Fitting a minibinder to a partly polar helical site on an ArsR family regulator

A surface that mixes small nonpolar patches with hydroxyls, amides and positive charges is a difficult one to bind. A partner has to bury enough hydrocarbon to make association worthwhile, while compensating the polar groups it takes away from water. That was the problem posed by this largely helical site on a DNA-binding transcriptional regulator of the ArsR family, from the Terrabacteria group.

Target sequence: MHASTHPPAWSEDVVTLAVEVLRVLADPTRLQLAGLLLDEERSVSELAAALGKPTPAVSQHLAKMRMARLVITRKQGTSVLYRVENDHVRQLVTDAIGHVEHLLDDVPAHHRVAGES

Starting minibinder, 63 residues: SELEKIRKMIDTKEDAEEFLEVLAKFAEKTGKTFSEAVKEALEAYKNGDAEFFVDVYEIGEAQ

Modelled complex:
Amino acid sequence: MHASTHPPAWSEDVVTLAVEVLRVLADPTRLQLAGLLLDEERSVSELAAALGKPTPAVSQHLAKMRMARLVITRKQGTSVLYRVENDHVRQLVTDAIGHVEHLLDDVPAHHRVAGES
Amino acid sequence: SELEKIRKMIDTKEDAEEFLEVLAKFAEKTGKTFSEAVKEALEAYKNGDAEFFVDVYEIGEAQ
Repeated sequence: MHASTHPPAWSEDVVTLAVEVLRVLADPTRLQLAGLLLDEERSVSELAAALGKPTPAVSQHLAKMRMARLVITRKQGTSVLYRVENDHVRQLVTDAIGHVEHLLDDVPAHHRVAGES
Repeated sequence: SELEKIRKMIDTKEDAEEFLEVLAKFAEKTGKTFSEAVKEALEAYKNGDAEFFVDVYEIGEAQ
């Protein structure tokens, strides 16, 4: 429909900030961290152990996610626990992974290469 | 060197440089020299003191 072909009505600021959120999640380690935080708060030690990575590296990834408001913290005794910021972040991560899993389930078993078939 | 050890704790050279900048701010805010903070970071890593690195970012990034 010619009259309906135009960009979405999203403001430039919203598009810019959404791109920045996606840039932070466009990292295998940070995506895995978000996944580990979907259903449970976890300490940096638990996250590092789960990924087999040094705690300084995981702490830096978490700091980047916290600055982007993808995760928040609370104190529990001497530990800091991380969780996803809100249900929007949970939905974003869940949908990204779920979409890919759905695509792989629908691809005929005889062919699973980088190209979709 | 001690700085080389820090770089191996972090994924990339660029991320390691960023960590060192935050560590320098942590040192200032906690009344330590940068050299002392580097030694603390290496000792914390050796001992598995994961909360030290959380503290570095909380204190060093504080406005």

All the structures and binding outcomes described here came from computation, and none was measured. Each variant was compared with the baseline, meaning the best design up to that point, and every mutation was in the binder.

In the starting model, binder helix 4 lay across the target, presenting A50, E51, F53, V54, Y57 and E58. Binder M9 in helix 1, I10 in the following loop and Y45 in helix 3 joined F53 around target P56. On the polar side, binder D11 hydrogen-bonded to target H61, while binder D15 and E18 formed salt bridges with target K64.

1. A50→Y, in helix 4, gave a poorer predicted binder. The alanine methyl had rested against target T55, and the tyrosine variant could not be placed reliably on the target. A phenol ring may have needed more room than the site offered. The starting design remained the baseline.

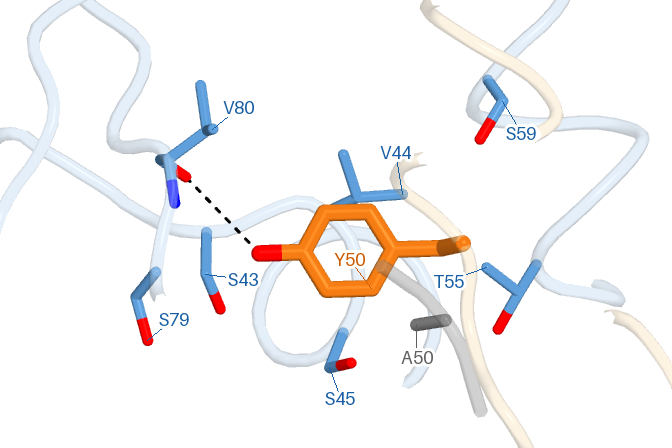
Binder A50→Y near target V44, S45 and T55, with the old side chain in gray, the new one in orange and target residues in blue. Dashes in these pictures mark polar contacts in a single prediction; the discussion ignores those that don't recur across predictions.

2. E61→F, farther along helix 4, left predicted binding about the same. The glutamate had only grazed target A63 and M67, whereas the phenylalanine packed against both, and binder E18 picked up a hydrogen bond to target Q60. The contacts did not explain why these additions brought no benefit, and the mutation was not kept.

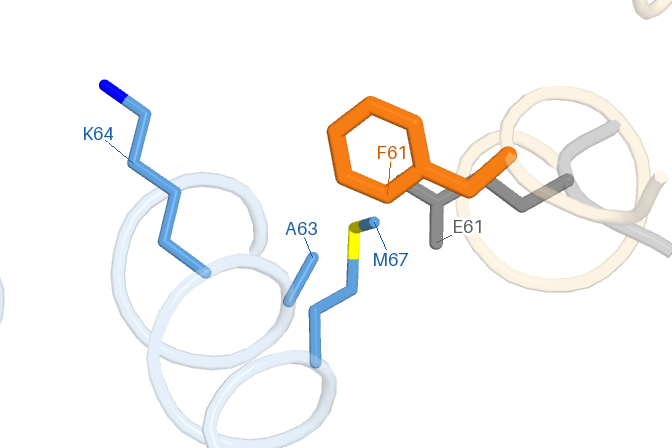
Binder E61→F beside target A63, K64 and M67.

3. A50→L produced a much poorer predicted binder. In place of the alanine's contact with target T55, there was no dependable bound arrangement to inspect. Leucine is nonpolar like alanine, so its extra bulk was the likelier cause.

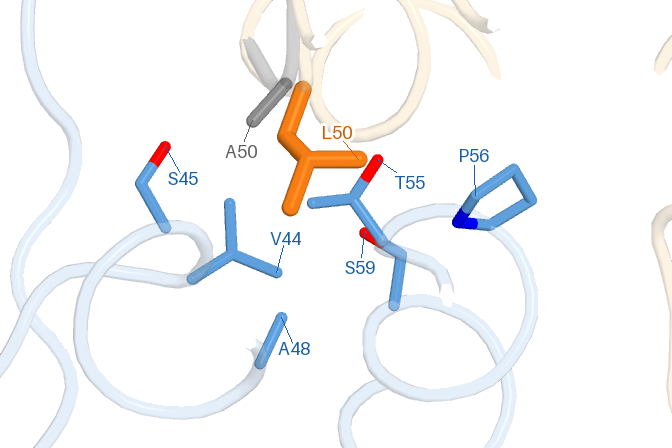
Binder A50→L, superimposed on the earlier design's pose, with target V44, S45, T55 and P56.

4. With F53→L in helix 4, the design was a poorer predicted binder. The phenylalanine had lain against target P56, and the leucine variant's position on the target was uncertain. Aromatic faces pair well with the ring hydrogens of proline, an interaction that a branched aliphatic side chain may have failed to replace.

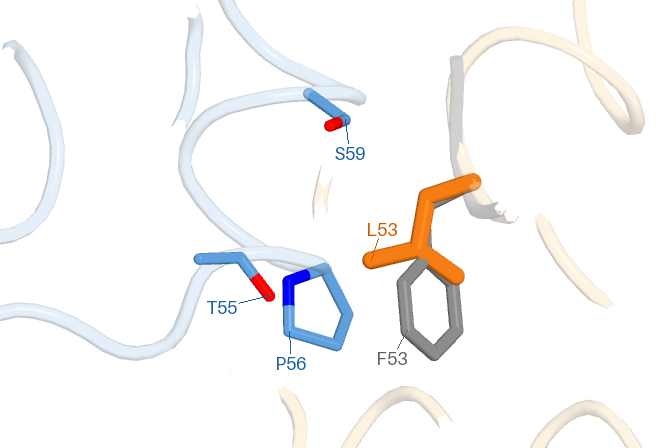
Binder F53→L, overlaid on the earlier design's pose, with target T55, P56 and S59.

5. The loop mutation D11→Y made a far poorer predicted binder. The aspartate had hydrogen-bonded to target H61, and no convincing complex emerged with tyrosine. The mutation removed a charge and added a large ring at once, so either change could have been responsible.

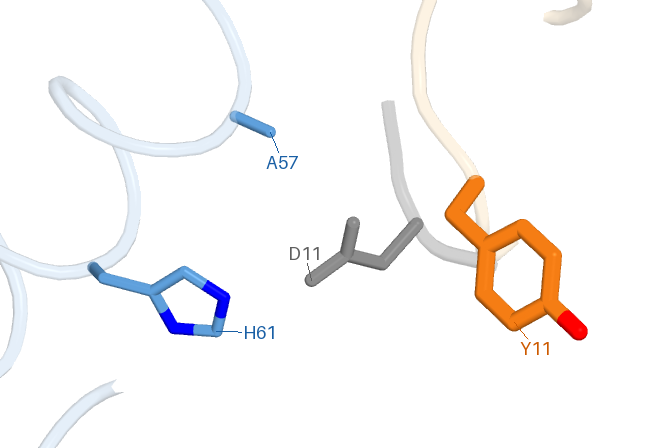
Binder D11→Y next to target A57 and H61.

6. Y57→F, in helix 4, gave a better predicted binder and became the baseline. Both rings packed against target S59, Q60 and A63, but removing the hydroxyl eliminated a hydrogen bond to that glutamine. The ring was apparently the useful part. A partly buried hydroxyl gives up bonds to water, and this one may not have recovered that cost at the interface.

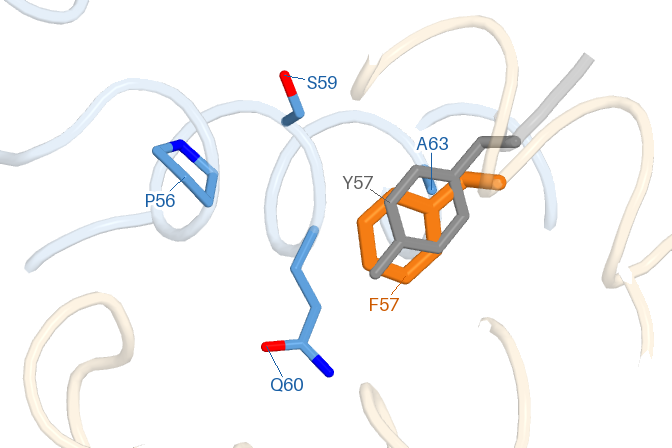
Binder Y57→F with target P56, S59, Q60 and A63.

7. M9→Q, in helix 1, was a poorer predicted binder than the new baseline. Methionine had touched target P56, while glutamine reached both P54 and P56 on the target. Proline side chains offer an amide no hydrogen-bonding partner, so the wider contact was plausibly a worse chemical match than the nonpolar thioether.

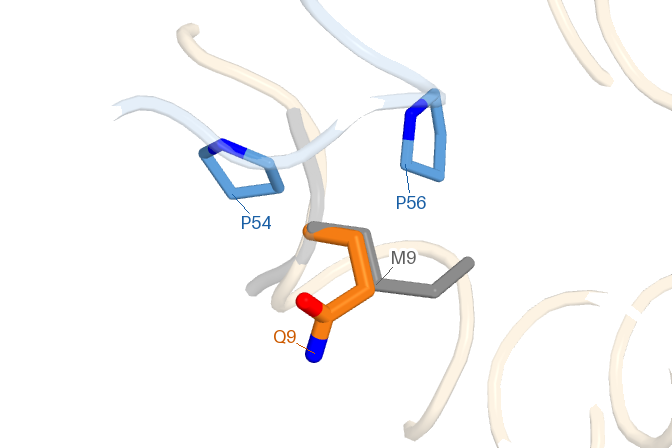
Binder M9→Q beside target P54 and P56.

8. V54→A, in helix 4, yielded a much poorer predicted binder. The valine had packed against target V44 and V80, bridging a helix and a strand, and the alanine variant had no well-defined docking position. Taking away two methyl groups probably left this hydrophobic patch underfilled.

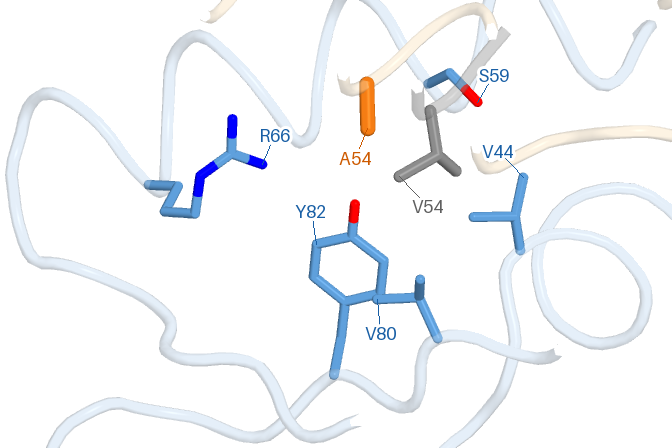
Binder V54→A among target V44, S59, V80 and Y82.

9. E61→L made a better predicted binder and was carried forward with Y57→F. Where glutamate had skimmed target A63 and M67, leucine settled against the methionine, a good partner for an aliphatic side chain. Phenylalanine had also reached target M67 without helping, so shape or leucine's greater helix propensity may have mattered as well as hydrophobicity. The two were tested on different baselines, however.

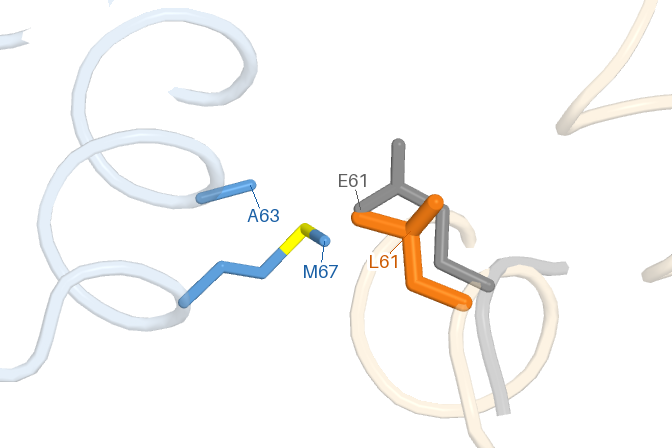
Binder E61→L with target A63 and M67.

10. M9→Q, repeated on the baseline carrying both mutations, again gave a poorer predicted binder. This time glutamine touched only target P54, giving up the methionine's contact with target P56. Since it had also fared badly when that contact survived, polarity seemed the more consistent explanation.

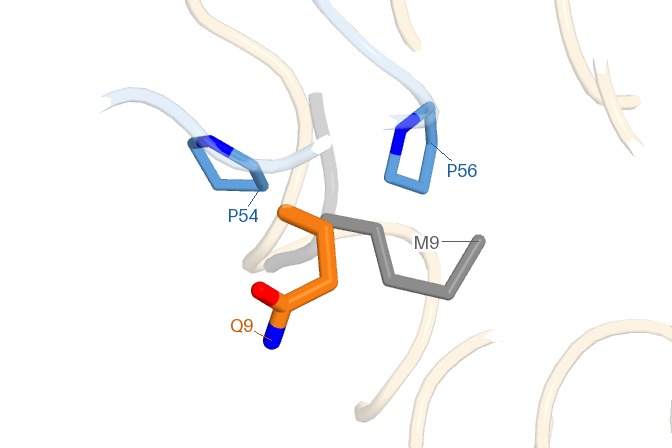
Binder M9→Q near the target prolines P54 and P56.

11. A50→N resulted in a poorer predicted binder. In this baseline the alanine touched target V44 and T55. Asparagine packed against target T55 and hydrogen-bonded to it and to target S45, but binder E51 lost its hydrogen bond to the backbone of target V80. Accommodating the amide may have shifted helix 4 enough to outweigh the new bonds.

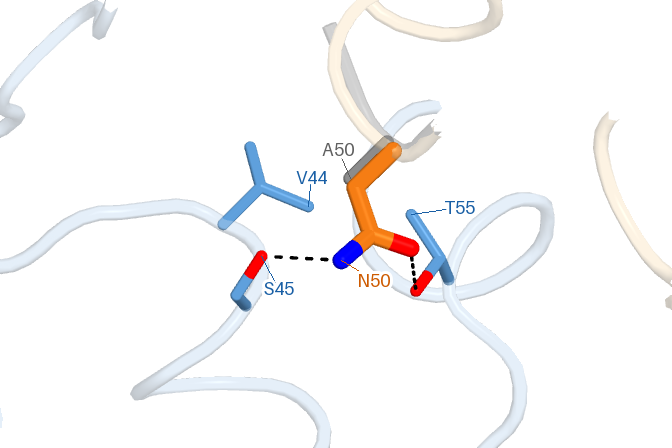
Binder A50→N with target V44, S45 and T55.

12. The helix 4 variant E58→N was a poorer predicted binder. The glutamate, paired with target K75 in the starting model, by now only brushed target R66, and asparagine formed a hydrogen bond to that arginine. The contacts alone did not account for the decline. One possibility was the loss of longer-range attraction between a negative charge and the target's basic residues.

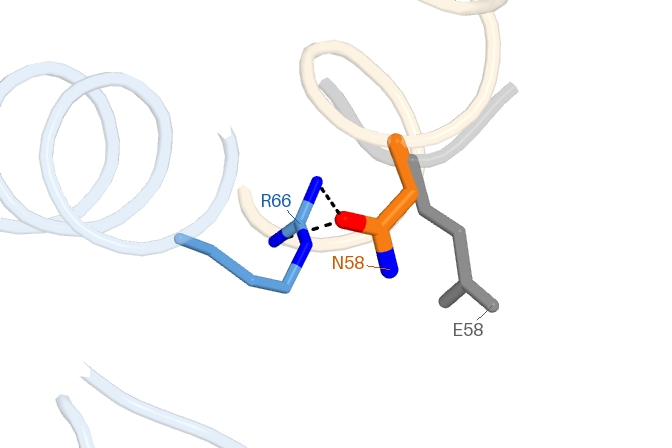
Binder E58→N beside target R66.

13. V54→I gave a poorer predicted binder. Isoleucine kept the valine's contacts with target V44 and V80, but binder E51 lost both its packing against target S79 and its bond to the target V80 backbone. The added carbon may have wedged the helix away from the strand. Together with the alanine result, this suggested a space closely matched to valine.

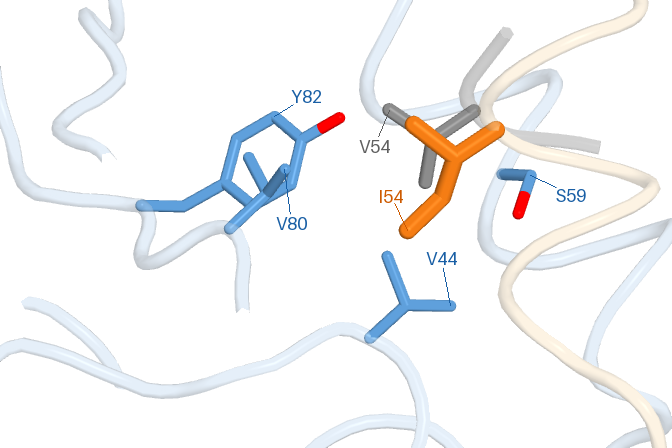
Binder V54→I among target V44, S59, V80 and Y82.

14. A50→L, now in the presence of binder F57 and L61, was once more a much poorer predicted binder. Alanine had fitted against target V44 and T55, whereas leucine left the binding geometry unresolved. The mutations farther along the helix had apparently made no extra room here.

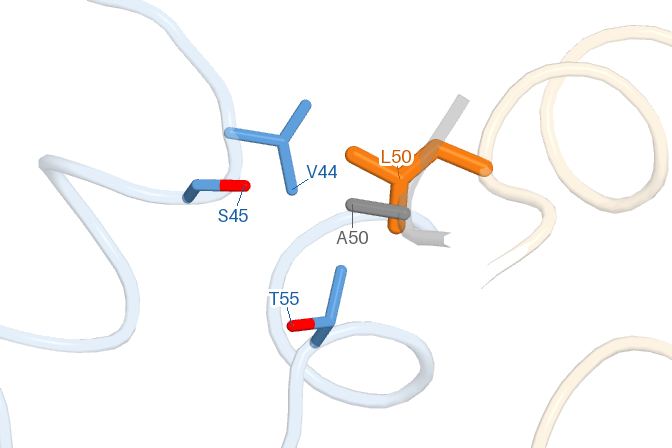
Binder A50→L near target V44, S45 and T55.

15. D11→N turned the baseline into a far poorer predicted binder. The aspartate at this stage made a salt bridge with target K53 as well as its hydrogen bond to target H61, and the asparagine variant gave no trustworthy complex. Because asparagine is nearly the same size but neutral, the result pointed to the carboxylate, which tyrosine had also removed.

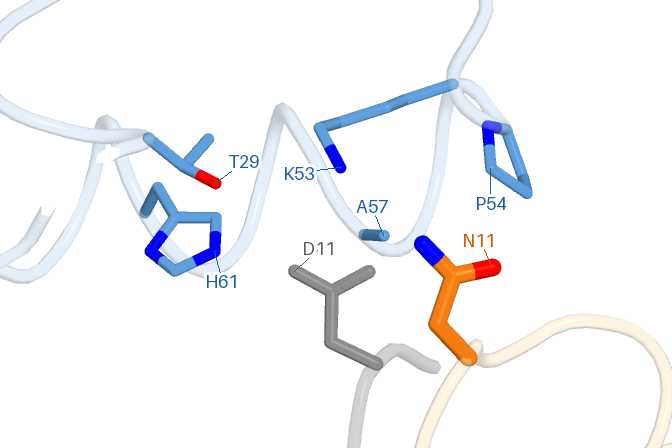
Binder D11→N with target K53, P54, A57 and H61.

16. D15→S, in helix 2, led to a much poorer predicted binder. The aspartate had formed a salt bridge with target K64 and engaged target Q60 through packing and a backbone hydrogen bond. No replacement contacts could be assigned with confidence. Serine, being shorter and uncharged, probably could not hold the lysine.

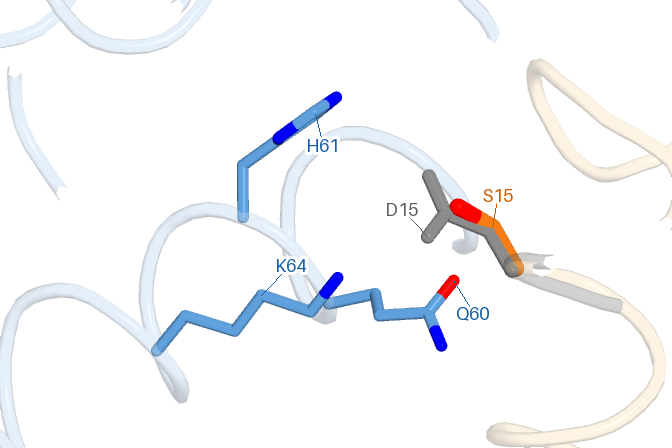
Binder D15→S beside target Q60, H61 and K64.

17. D15→T was likewise a much poorer predicted binder, with no reliable placement against target Q60 and K64. Threonine offered a methyl group more than serine but still no charge. Both results suggested that this position needed its carboxylate, even with binder E18 available to the same lysine.

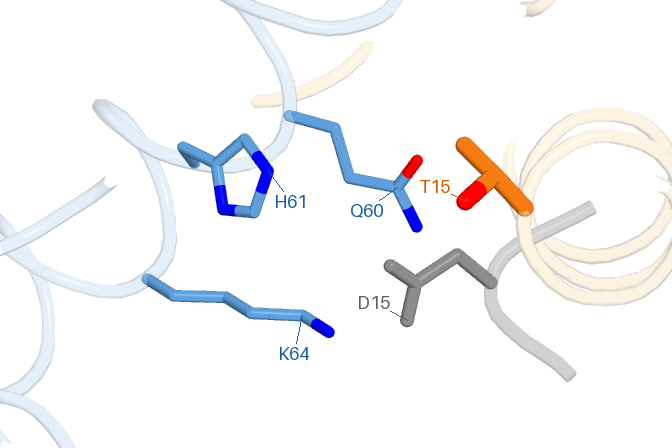
Binder D15→T beside target Q60, H61 and K64.

18. I10→F, in the loop after helix 1, gave a far better predicted binder and joined the baseline. Isoleucine had contacted only target P56, while phenylalanine spread over target P56, A57 and Q60. Binder D11 lost its hydrogen bond to target H61, but covering the proline and the small alanine beside it with a broad ring apparently more than compensated.

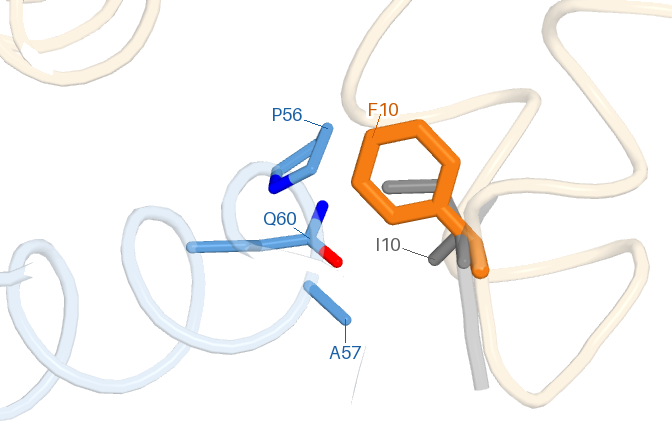
Binder I10→F with target P56, A57 and Q60.

19. A50→Y on this baseline made a much poorer predicted binder. Tyrosine extended the alanine's contact with target T55 to target S45, yet binder E51 lost its packing against target S79 and its hydrogen bond to the target V80 backbone. As with asparagine, a larger residue seemed to gain local contacts at its neighbor's expense. The baseline kept alanine.

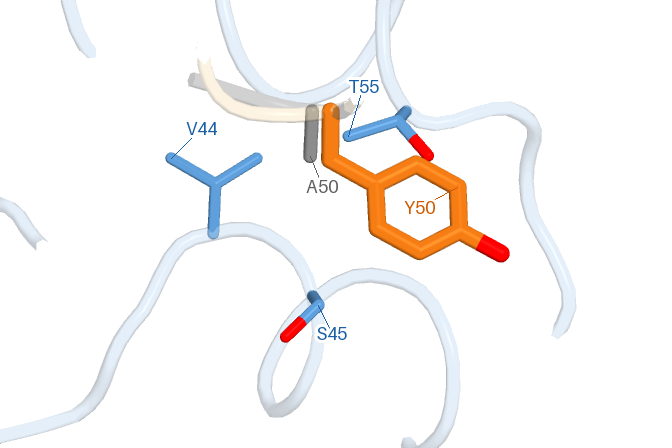
Binder A50→Y with target V44, S45 and T55.

The best design overall carried I10→F + Y57→F + E61→L. It was a far better predicted binder than the starting design, and its interface was modelled with confidence.

Final sequence: SELEKIRKMFDTKEDAEEFLEVLAKFAEKTGKTFSEAVKEALEAYKNGDAEFFVDVFEIGLAQ

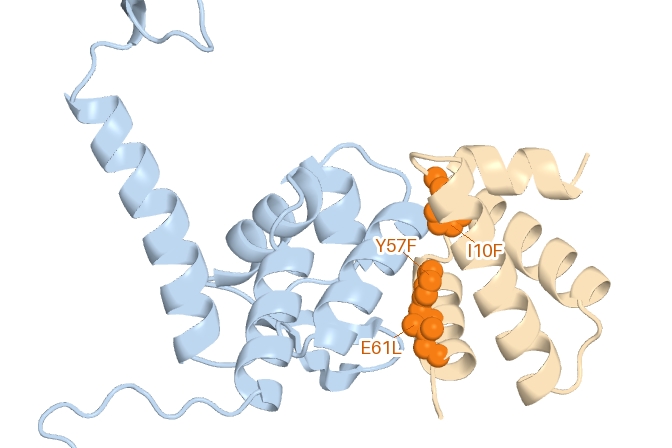
The whole final complex, with the target in pale blue, the binder in pale orange and the side chains that differ from the start as orange spheres.

For this target, the predictions favored nonpolar cover along the helical surface from target P56 to M67. That meant phenylalanine at binder positions 10, 53 and 57, methionine at 9 and leucine at 61, with the largest single gain coming at position 10. They also favored keeping the binder's acids near the target's basic residues, above all binder D11 by target K53 and binder D15 by target K64, and less strongly binder E58. In the final model, binder D11 retained its salt bridge without the histidine bond, which suggested that charge was its more important contribution.

Near the target's strand, the predictions favored a close fit of small side chains, with alanine at binder position 50 and valine at 54. Binder E51 was never mutated, but its bond to the target V80 backbone disappeared in every interpretable model with a larger residue at either position. The changes to avoid, on this computed evidence, were enlarging binder A50, resizing V54, neutralizing D11, D15 or E58, and placing an amide against the target's prolines. An added hydrogen bond or a wider contact was not enough by itself to make a better predicted binder.